This site asks a binder to do two kinds of chemistry at once. The target, a DUF469 family protein from Victivallales, presents aromatic and aliphatic side chains between a helix and an exposed strand, with acidic residues around the rim. A binder has to cover the greasy surface while accommodating the carboxylates and backbone groups beside it.

Target sequence: MKKRLRKKTHRGEYKELGFVLTATYEEKADMEALYAFVDQLTGKFDELGLDISGYFDFSDFDILVNTGSPNTDEAERRDQAIAFVKSLPGVTEVNASELVDAWHNDL

Starting minibinder, 63 residues: SSFLALFKREMTRKLRKAAEENGEKNPKEILSALRMLDEIDEEKKEGNDFVKIYRLARRILEQ

In silico complex, binder last:
Amino acid sequence: MKKRLRKKTHRGEYKELGFVLTATYEEKADMEALYAFVDQLTGKFDELGLDISGYFDFSDFDILVNTGSPNTDEAERRDQAIAFVKSLPGVTEVNASELVDAWHNDL
Amino acid sequence: SSFLALFKREMTRKLRKAAEENGEKNPKEILSALRMLDEIDEEKKEGNDFVKIYRLARRILEQ
């Protein structure tokens, strides 16, 4: 497979690792409260170099967290992300998957 | 989901207002965000990347 195609398809040296993160929390009062929560989470994940995708709802979220490439500390950053979410007021449940290939997985 | 319906309605309104106030400024980016909002399936959480759409919309509206 040529380098350009490996880069486009996130394979080989361009492979990215990620994990699924879900949480349950006290219902947000309105859309603005939910937006503030999303901003708080994405701000911290940006600091950790973690890209996220997926969705939030008033009382839970289900996101894919991408640790990027190249990666030397992805397990540490995964643990830091989990600890951060667990520390947030009103969060009642947090579940995280193991690290997997973020683009090419059999989940 | 009532959340996705609310998000779609509110964010579409805000982006259309921004387009009116900034007419010729950043029209391609605003149109891209509006297309993404229009594509939201309100009945199905899976397959909608709320985070991507929200972050794009926030960036536009903070201009």

All structures and effects on binding here are a prediction model's presumably reasonable guesses, and none is measured.

In the starting model, the binder's first helix lies against target Met31 and Tyr35. A binder loop and the start of the third helix meet the target strand around Gly54, and that helix continues past target Asp39 and Asp46. Every change is made in the binder, on the running best.

## Round 1: positions 11 and 55

With p.Met11Val + p.Arg55Tyr, the design is predicted to bind far worse than the start. Binder Met11 rests on target Tyr35, while binder Arg55 touches target Thr42 and forms a salt bridge with Asp46. The variant has no reliable placement, so its contacts are unknown. Valine's shorter reach, tyrosine's lack of charge, or both may be responsible.

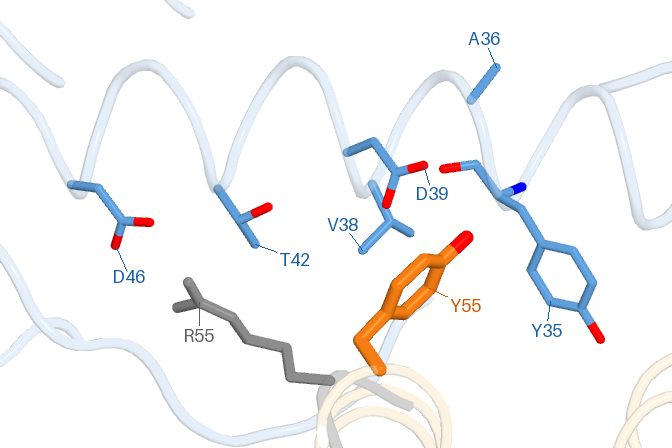
The p.Arg55Tyr change is overlaid on the earlier pose, with the old side chain gray, the new one orange, and target residues including Thr42 and Asp46 blue. The close-ups each come from a single predicted structure, whose polar contacts are dashed; the discussion ignores those that don't recur across predictions.

## Round 2: position 45

The change p.Lys45Arg is expected to enhance affinity and joins the running best. Both side chains reach from the binder loop to lie against target Tyr55, but the salt bridge moves from target Asp57 to Asp60. Arginine's longer reach and flat guanidinium group plausibly suit a spot that offers an aromatic ring beside a carboxylate.

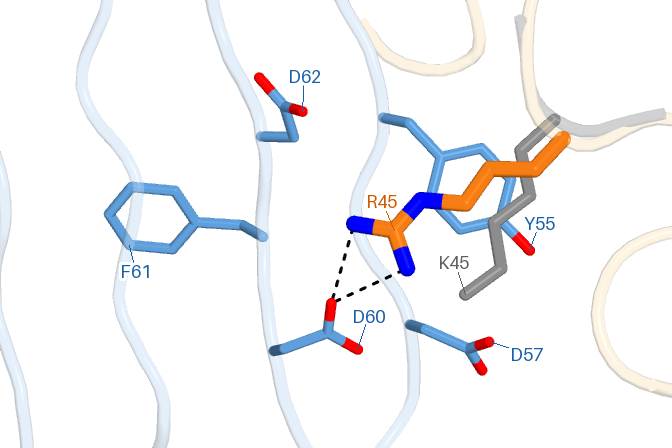
Target Tyr55, Asp57 and Asp60 appear around p.Lys45Arg.

## Round 3: position 45

The modelled interface deteriorates sharply with p.Arg45Phe, so arginine stays. Phenylalanine could in principle sit against target Tyr55, but it cannot replace the salt bridge to target Asp60, and no trustworthy complex emerges. An aromatic ring alone seems a poor substitute at this loop position.

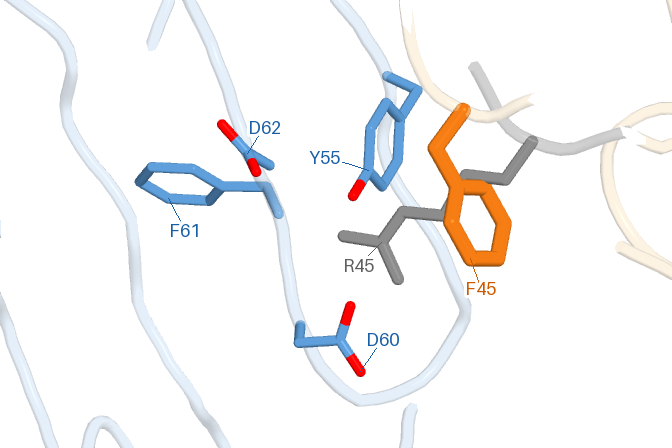
The p.Arg45Phe change is shown with target Tyr55 and Asp60.

## Round 4: positions 1, 17 and 39

Together, p.Ser1Pro + p.Lys17Glu + p.Glu39Lys underperform in silico and are dropped. Proline gives up the hydrogen bond from binder Ser1 to target Asp57, and binder Phe7 loses touch with target Met31. Binder positions 17 and 39, in the first and second helices, have no persistent target contact before or after. The lost contacts may explain the decline, though the charge reversals could act indirectly.

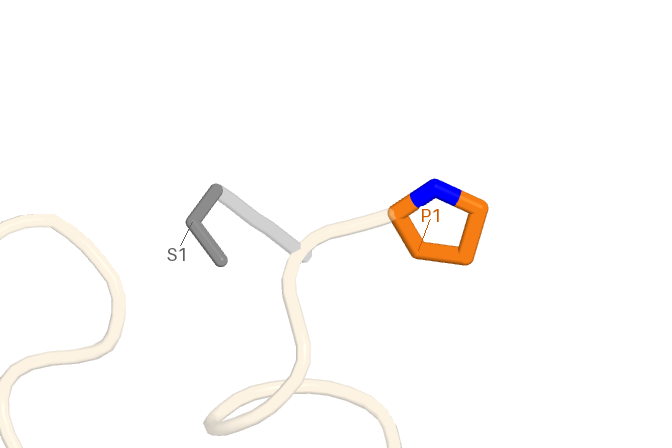
The p.Ser1Pro change is shown with the old binder laid onto the new pose and no target residue near enough to draw.

## Round 5: position 58

Predicted binding is essentially unchanged by p.Arg58Lys, and the running best keeps arginine. From the third helix, either residue forms a salt bridge with target Asp39, and lysine also lies against that side chain. This pairing appears to accept either shape of positive charge.

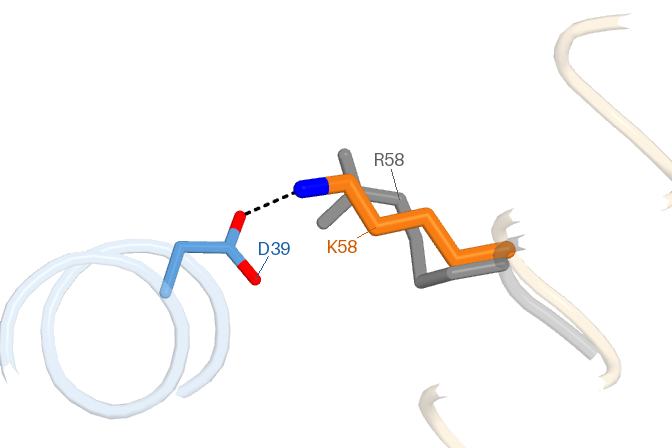
Target Asp39 is drawn beside p.Arg58Lys.

## Round 6: positions 10 and 50

The pair p.Glu10Val + p.Phe50Tyr is computed to be strongly unfavorable. In the running best, binder Glu10 hydrogen-bonds to target Tyr35, and binder Phe50 nestles against target Val38 and Phe56 while its backbone bonds to Gly54. The variant cannot be placed with confidence. Valine lacks a side-chain acceptor and tyrosine may bury a hydroxyl among nonpolar groups, but these costs cannot be separated here.

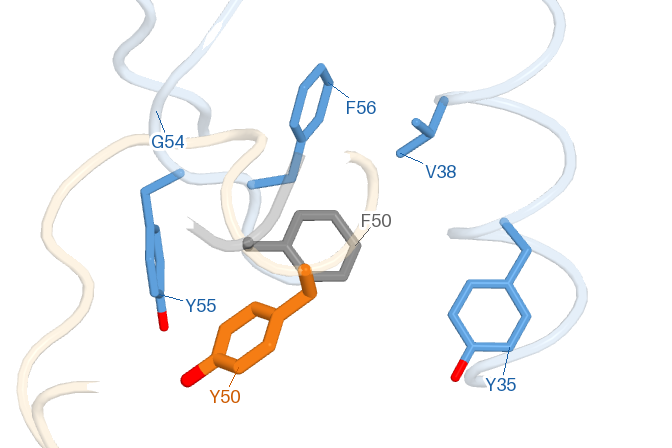
Overlaid on the earlier pose, p.Phe50Tyr appears with target Val38, Gly54 and Phe56.

## Round 7: positions 11, 45 and 54

Combining p.Met11Ile + p.Arg45Lys + p.Tyr54Val is expected to reduce affinity greatly. Binder Tyr54, in the third helix, spans target Tyr35, Val38 and Asp39 and hydrogen-bonds to the last, a reach that valine cannot match. The other changes alter binder Met11 on target Tyr35 and reverse round 2. With no dependable bound structure, all three remain suspects.

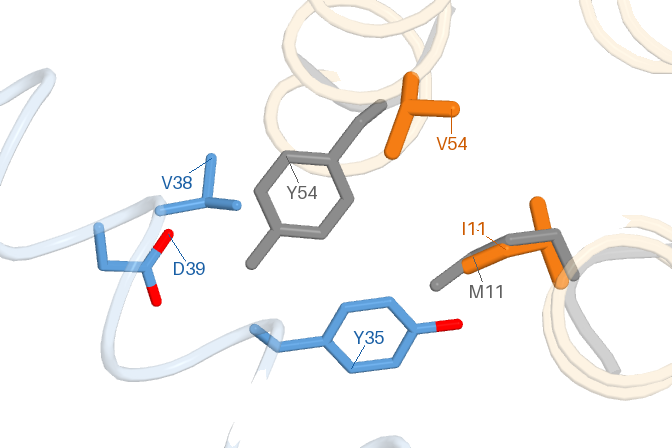
The changes p.Tyr54Val + p.Met11Ile are overlaid on the earlier pose near target Tyr35, Val38 and Asp39.

## Round 8: positions 45 and 48

A binder carrying p.Arg45Glu + p.Asn48Glu is predicted to bind worse and is set aside. Both loop glutamates make hydrogen bonds with target Tyr55 that involve backbone, whereas binder Asn48 only grazes target Gly54. However, the bridge to target Asp60 disappears, and binder Glu45 sits near the like charge of target Asp57.

Binder Phe3 gains contact with target Tyr35, but binder Phe7 leaves target Met31, binder Met11 leaves target Tyr35, and binder Val51 loses its backbone bond to target Gly54. Repulsion at the acidic rim may be shifting the whole binder.

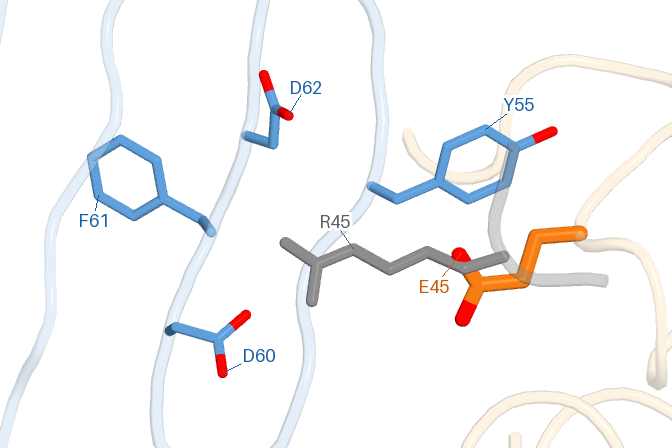
The p.Arg45Glu change is drawn with target Tyr55, Asp60 and Asp62.

## Round 9: positions 11 and 50

In silico, p.Met11Arg + p.Phe50Trp underperforms the running best by a wide margin. The original residues both make nonpolar contacts, binder Met11 with target Tyr35 and binder Phe50 with target Val38 and Phe56. The model finds no convincing arrangement for the variant. A charge at the first site or a bulkier ring at the second could disrupt the fit.

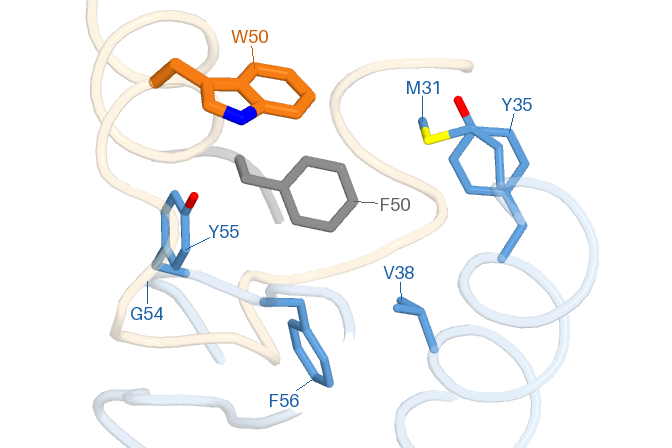
Target Tyr35, Val38 and Phe56 frame p.Phe50Trp, overlaid on the earlier pose.

## Round 10: positions 3 and 10

The modelled interface improves with p.Phe3Leu + p.Glu10Asp, and both first-helix changes are carried forward. Binder Leu3 keeps the contacts with target Met31, Leu34, Asp57 and Phe58 and adds Tyr55. Binder Asp10 preserves the hydrogen bond to target Tyr35, despite lying near the negative target Glu32. Elsewhere, binder Val51 settles against target Gly54 and binder Phe50 leaves target Val38. Leucine may fit this patch more easily than a rigid ring, but neither change is tested alone.

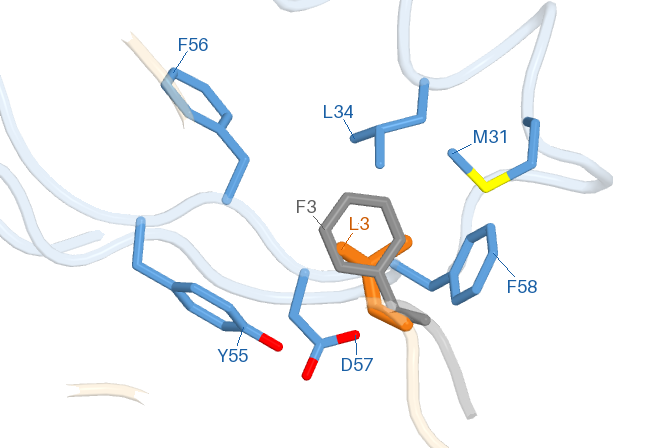
The p.Phe3Leu change is shown among target Met31, Leu34, Tyr55 and Phe58.

## Round 11: positions 10 and 45

With p.Asp10Tyr + p.Arg45Met, the design is predicted to bind much worse. Two polar links are at stake, from binder Asp10 to target Tyr35 and from binder Arg45 to target Asp60, and the variant's position on the target is uncertain. Methionine cannot form the salt bridge, echoing round 3, while tyrosine may crowd the first helix against the target.

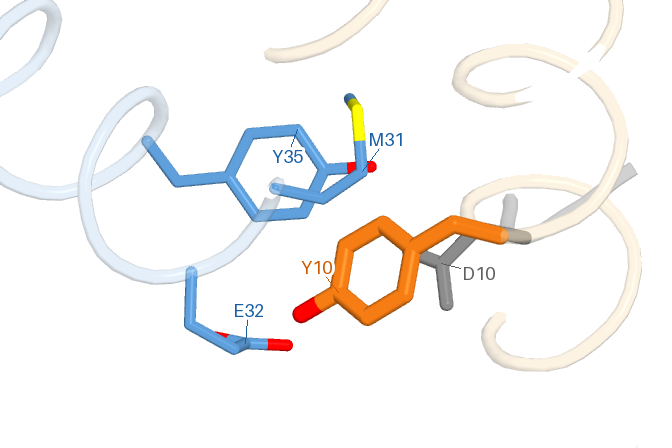
Laid onto the earlier pose, p.Asp10Tyr appears beside target Met31, Glu32 and Tyr35.

## Round 12: position 7

The single change p.Phe7Tyr is computed to be highly unfavorable. Either ring reaches from the first helix to target Met31 and Tyr35, so the contacts do not explain the result. One possibility is that the added hydroxyl loses its surrounding water without finding a replacement hydrogen bond. The binder keeps Phe7.

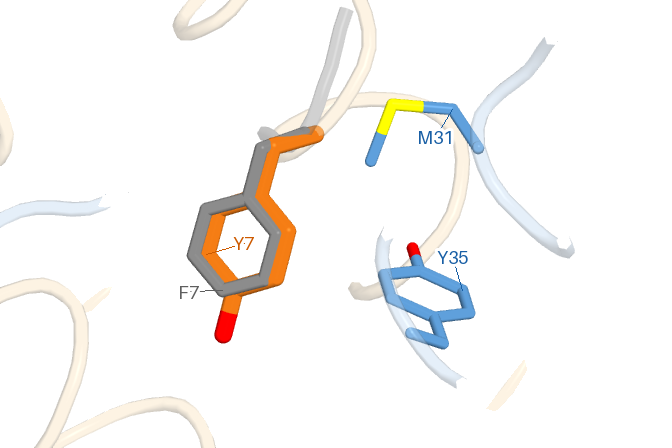
Target Met31 and Tyr35 are shown with p.Phe7Tyr.

## Round 13: positions 6 and 54

Under p.Leu6Phe + p.Tyr54Val, the modelled interface deteriorates severely. No reliable complex remains to inspect. In the running best, binder Leu6 touches target Met31 and Phe58, where a ring might be too large. Valine at binder position 54 again removes the ring and hydroxyl that engage target Tyr35, Val38 and Asp39. Its recurrence is suggestive, though it always comes with other changes.

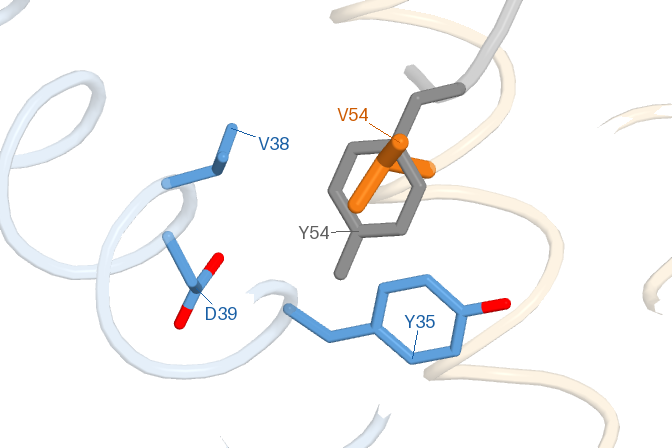
The p.Tyr54Val change is drawn against target Tyr35, Val38 and Asp39.

## Round 14: position 4

The change p.Leu4Gln is computed to be roughly neutral and is not kept. Binder Leu4 leans on target Tyr55, whereas glutamine finds no lasting partner; meanwhile, binder Phe50 regains target Val38. The leucine contact seems either dispensable or readily offset.

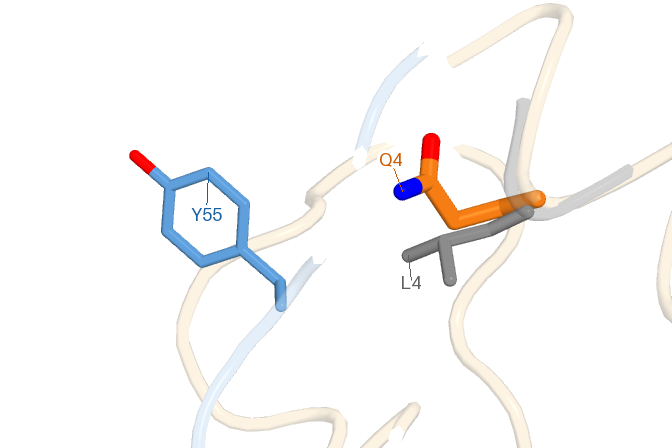
Target Tyr55 appears next to p.Leu4Gln.

## Round 15: positions 9 and 18

Expected affinity stays about level with p.Arg9Glu + p.Ala18Val, leaving the running best as it is. Neither first-helix position consistently touches the target in either design. That probably explains why even a charge reversal is tolerated against so acidic a partner.

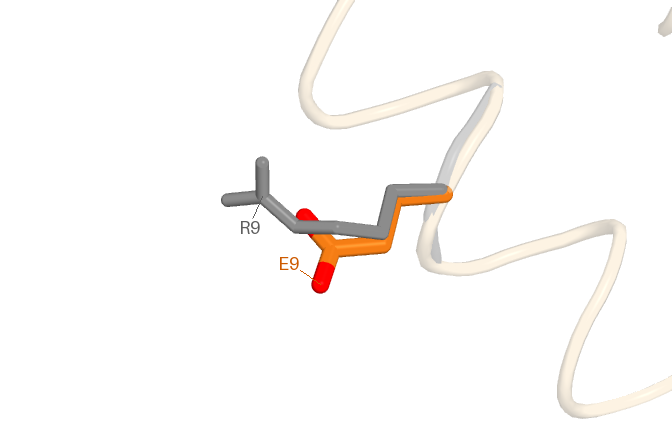
The p.Arg9Glu change is shown with no target residue close enough to draw.

## Round 16: position 54

On its own, p.Tyr54Arg is expected to reduce affinity drastically. Arginine might seem a natural partner for target Asp39, yet the model cannot settle on a bound arrangement. This round isolates binder Tyr54 and suggests that its value lies in combining a ring against target Tyr35 and Val38 with a hydrogen bond to Asp39. Neither arginine nor valine offers that combination.

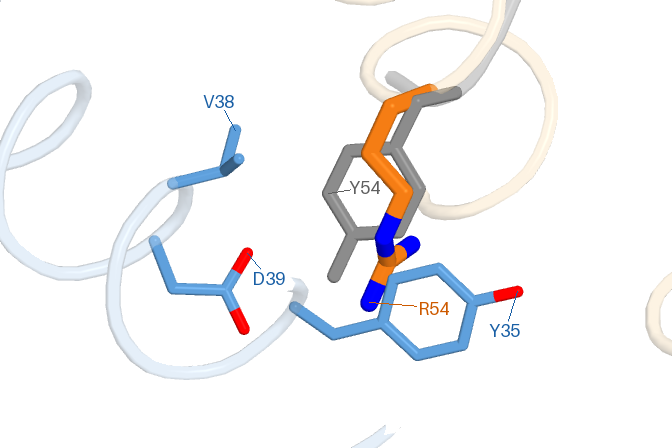
The p.Tyr54Arg change is overlaid on the earlier pose with target Tyr35, Val38 and Asp39.

## Round 17: positions 4, 27 and 50

The set p.Leu4Ala + p.Pro27Ala + p.Phe50Leu outperforms the running best in silico and replaces it. Binder Leu50 retains the backbone bond to target Gly54 and the packing against Tyr55 and Phe56. Binder Ala4 only brushes target Tyr55, and position 27 in the binder's second helix stays out of the interface.

New packing joins binder Phe7, Asp10 and Asn48 to target Phe56, Tyr35 and Tyr55, respectively, while binder Leu6 leaves target Met31. Smaller side chains may allow closer seating, and alanine suits a helix better than proline does, but the credit cannot be divided.

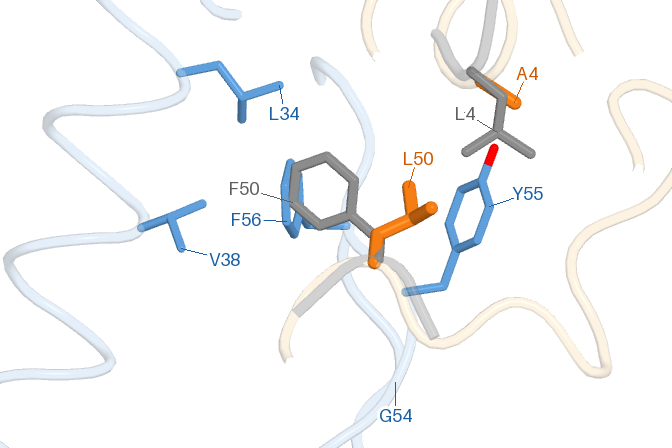
The changes p.Phe50Leu + p.Leu4Ala appear with target Gly54, Tyr55 and Phe56.

## Round 18: positions 48 and 51

The variant p.Asn48Arg + p.Val51Met is predicted to bind far worse and is not adopted. Binder Asn48 lies against target Tyr55, whereas arginine merely skims Gly54 and Tyr55. Binder Met51 keeps its backbone bond to target Gly54 but trades packing on that residue for Val38. Binder Leu3, Phe7 and Arg55 lose target Tyr55, Phe56 and Thr42, respectively, which suggests that one or both longer side chains push the surfaces out of register.

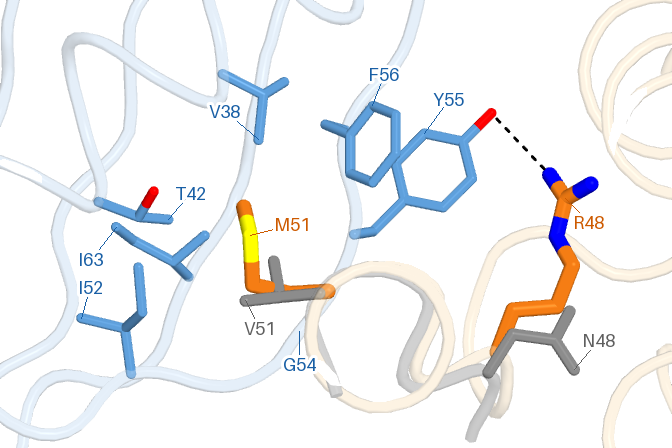
Target Val38, Ile52, Gly54, Tyr55 and Phe56 surround p.Val51Met + p.Asn48Arg.

## What the predictions favor

The overall best is the round 17 design, predicted to bind far better than the start and modelled with a confident interface. It carries p.Phe3Leu + p.Leu4Ala + p.Glu10Asp + p.Pro27Ala + p.Lys45Arg + p.Phe50Leu.

Final sequence: SSLAALFKRDMTRKLRKAAEENGEKNAKEILSALRMLDEIDEEKREGNDLVKIYRLARRILEQ

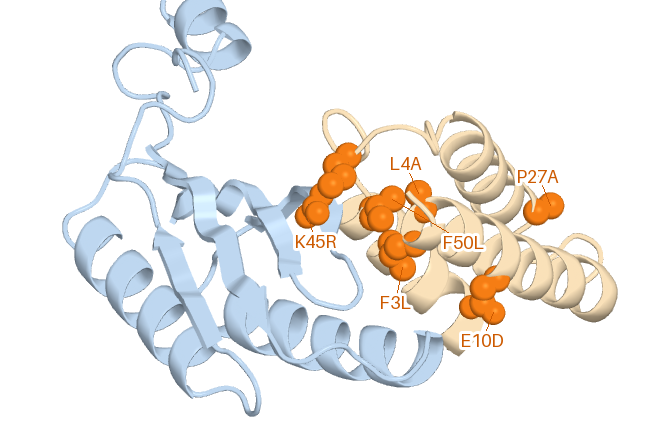
The whole final complex shows the target in pale blue and the binder in pale orange, with side chains that differ from the start as orange spheres.

The predictions favor a closely fitted nonpolar center. Binder Leu3, Leu6, Phe7 and Met11 cover the target patch around Met31, Tyr35 and Phe58. Binder Leu50 and Val51 put modest aliphatic side chains on target Phe56 while their backbones bond to Gly54. Binder Tyr54 supplies both ring and hydroxyl to the target helix, and binder Asp10 hydrogen-bonds to target Tyr35.

At the rim, they favor positive charge: binder Arg45 for target Asp60, binder Arg55 for target Asp46 and Asp51, and arginine or lysine at binder position 58 for target Asp39. Binder positions 4, 9 and 18 appear more forgiving.

The clearest things to avoid in the binder are tyrosine at 7, phenylalanine at 45 and arginine at 54, each computed to be very costly alone. With less certainty, because the changes come in groups, the predictions also disfavor added negative charge in the loop at 45 and 48 and added bulk at 50 and 51.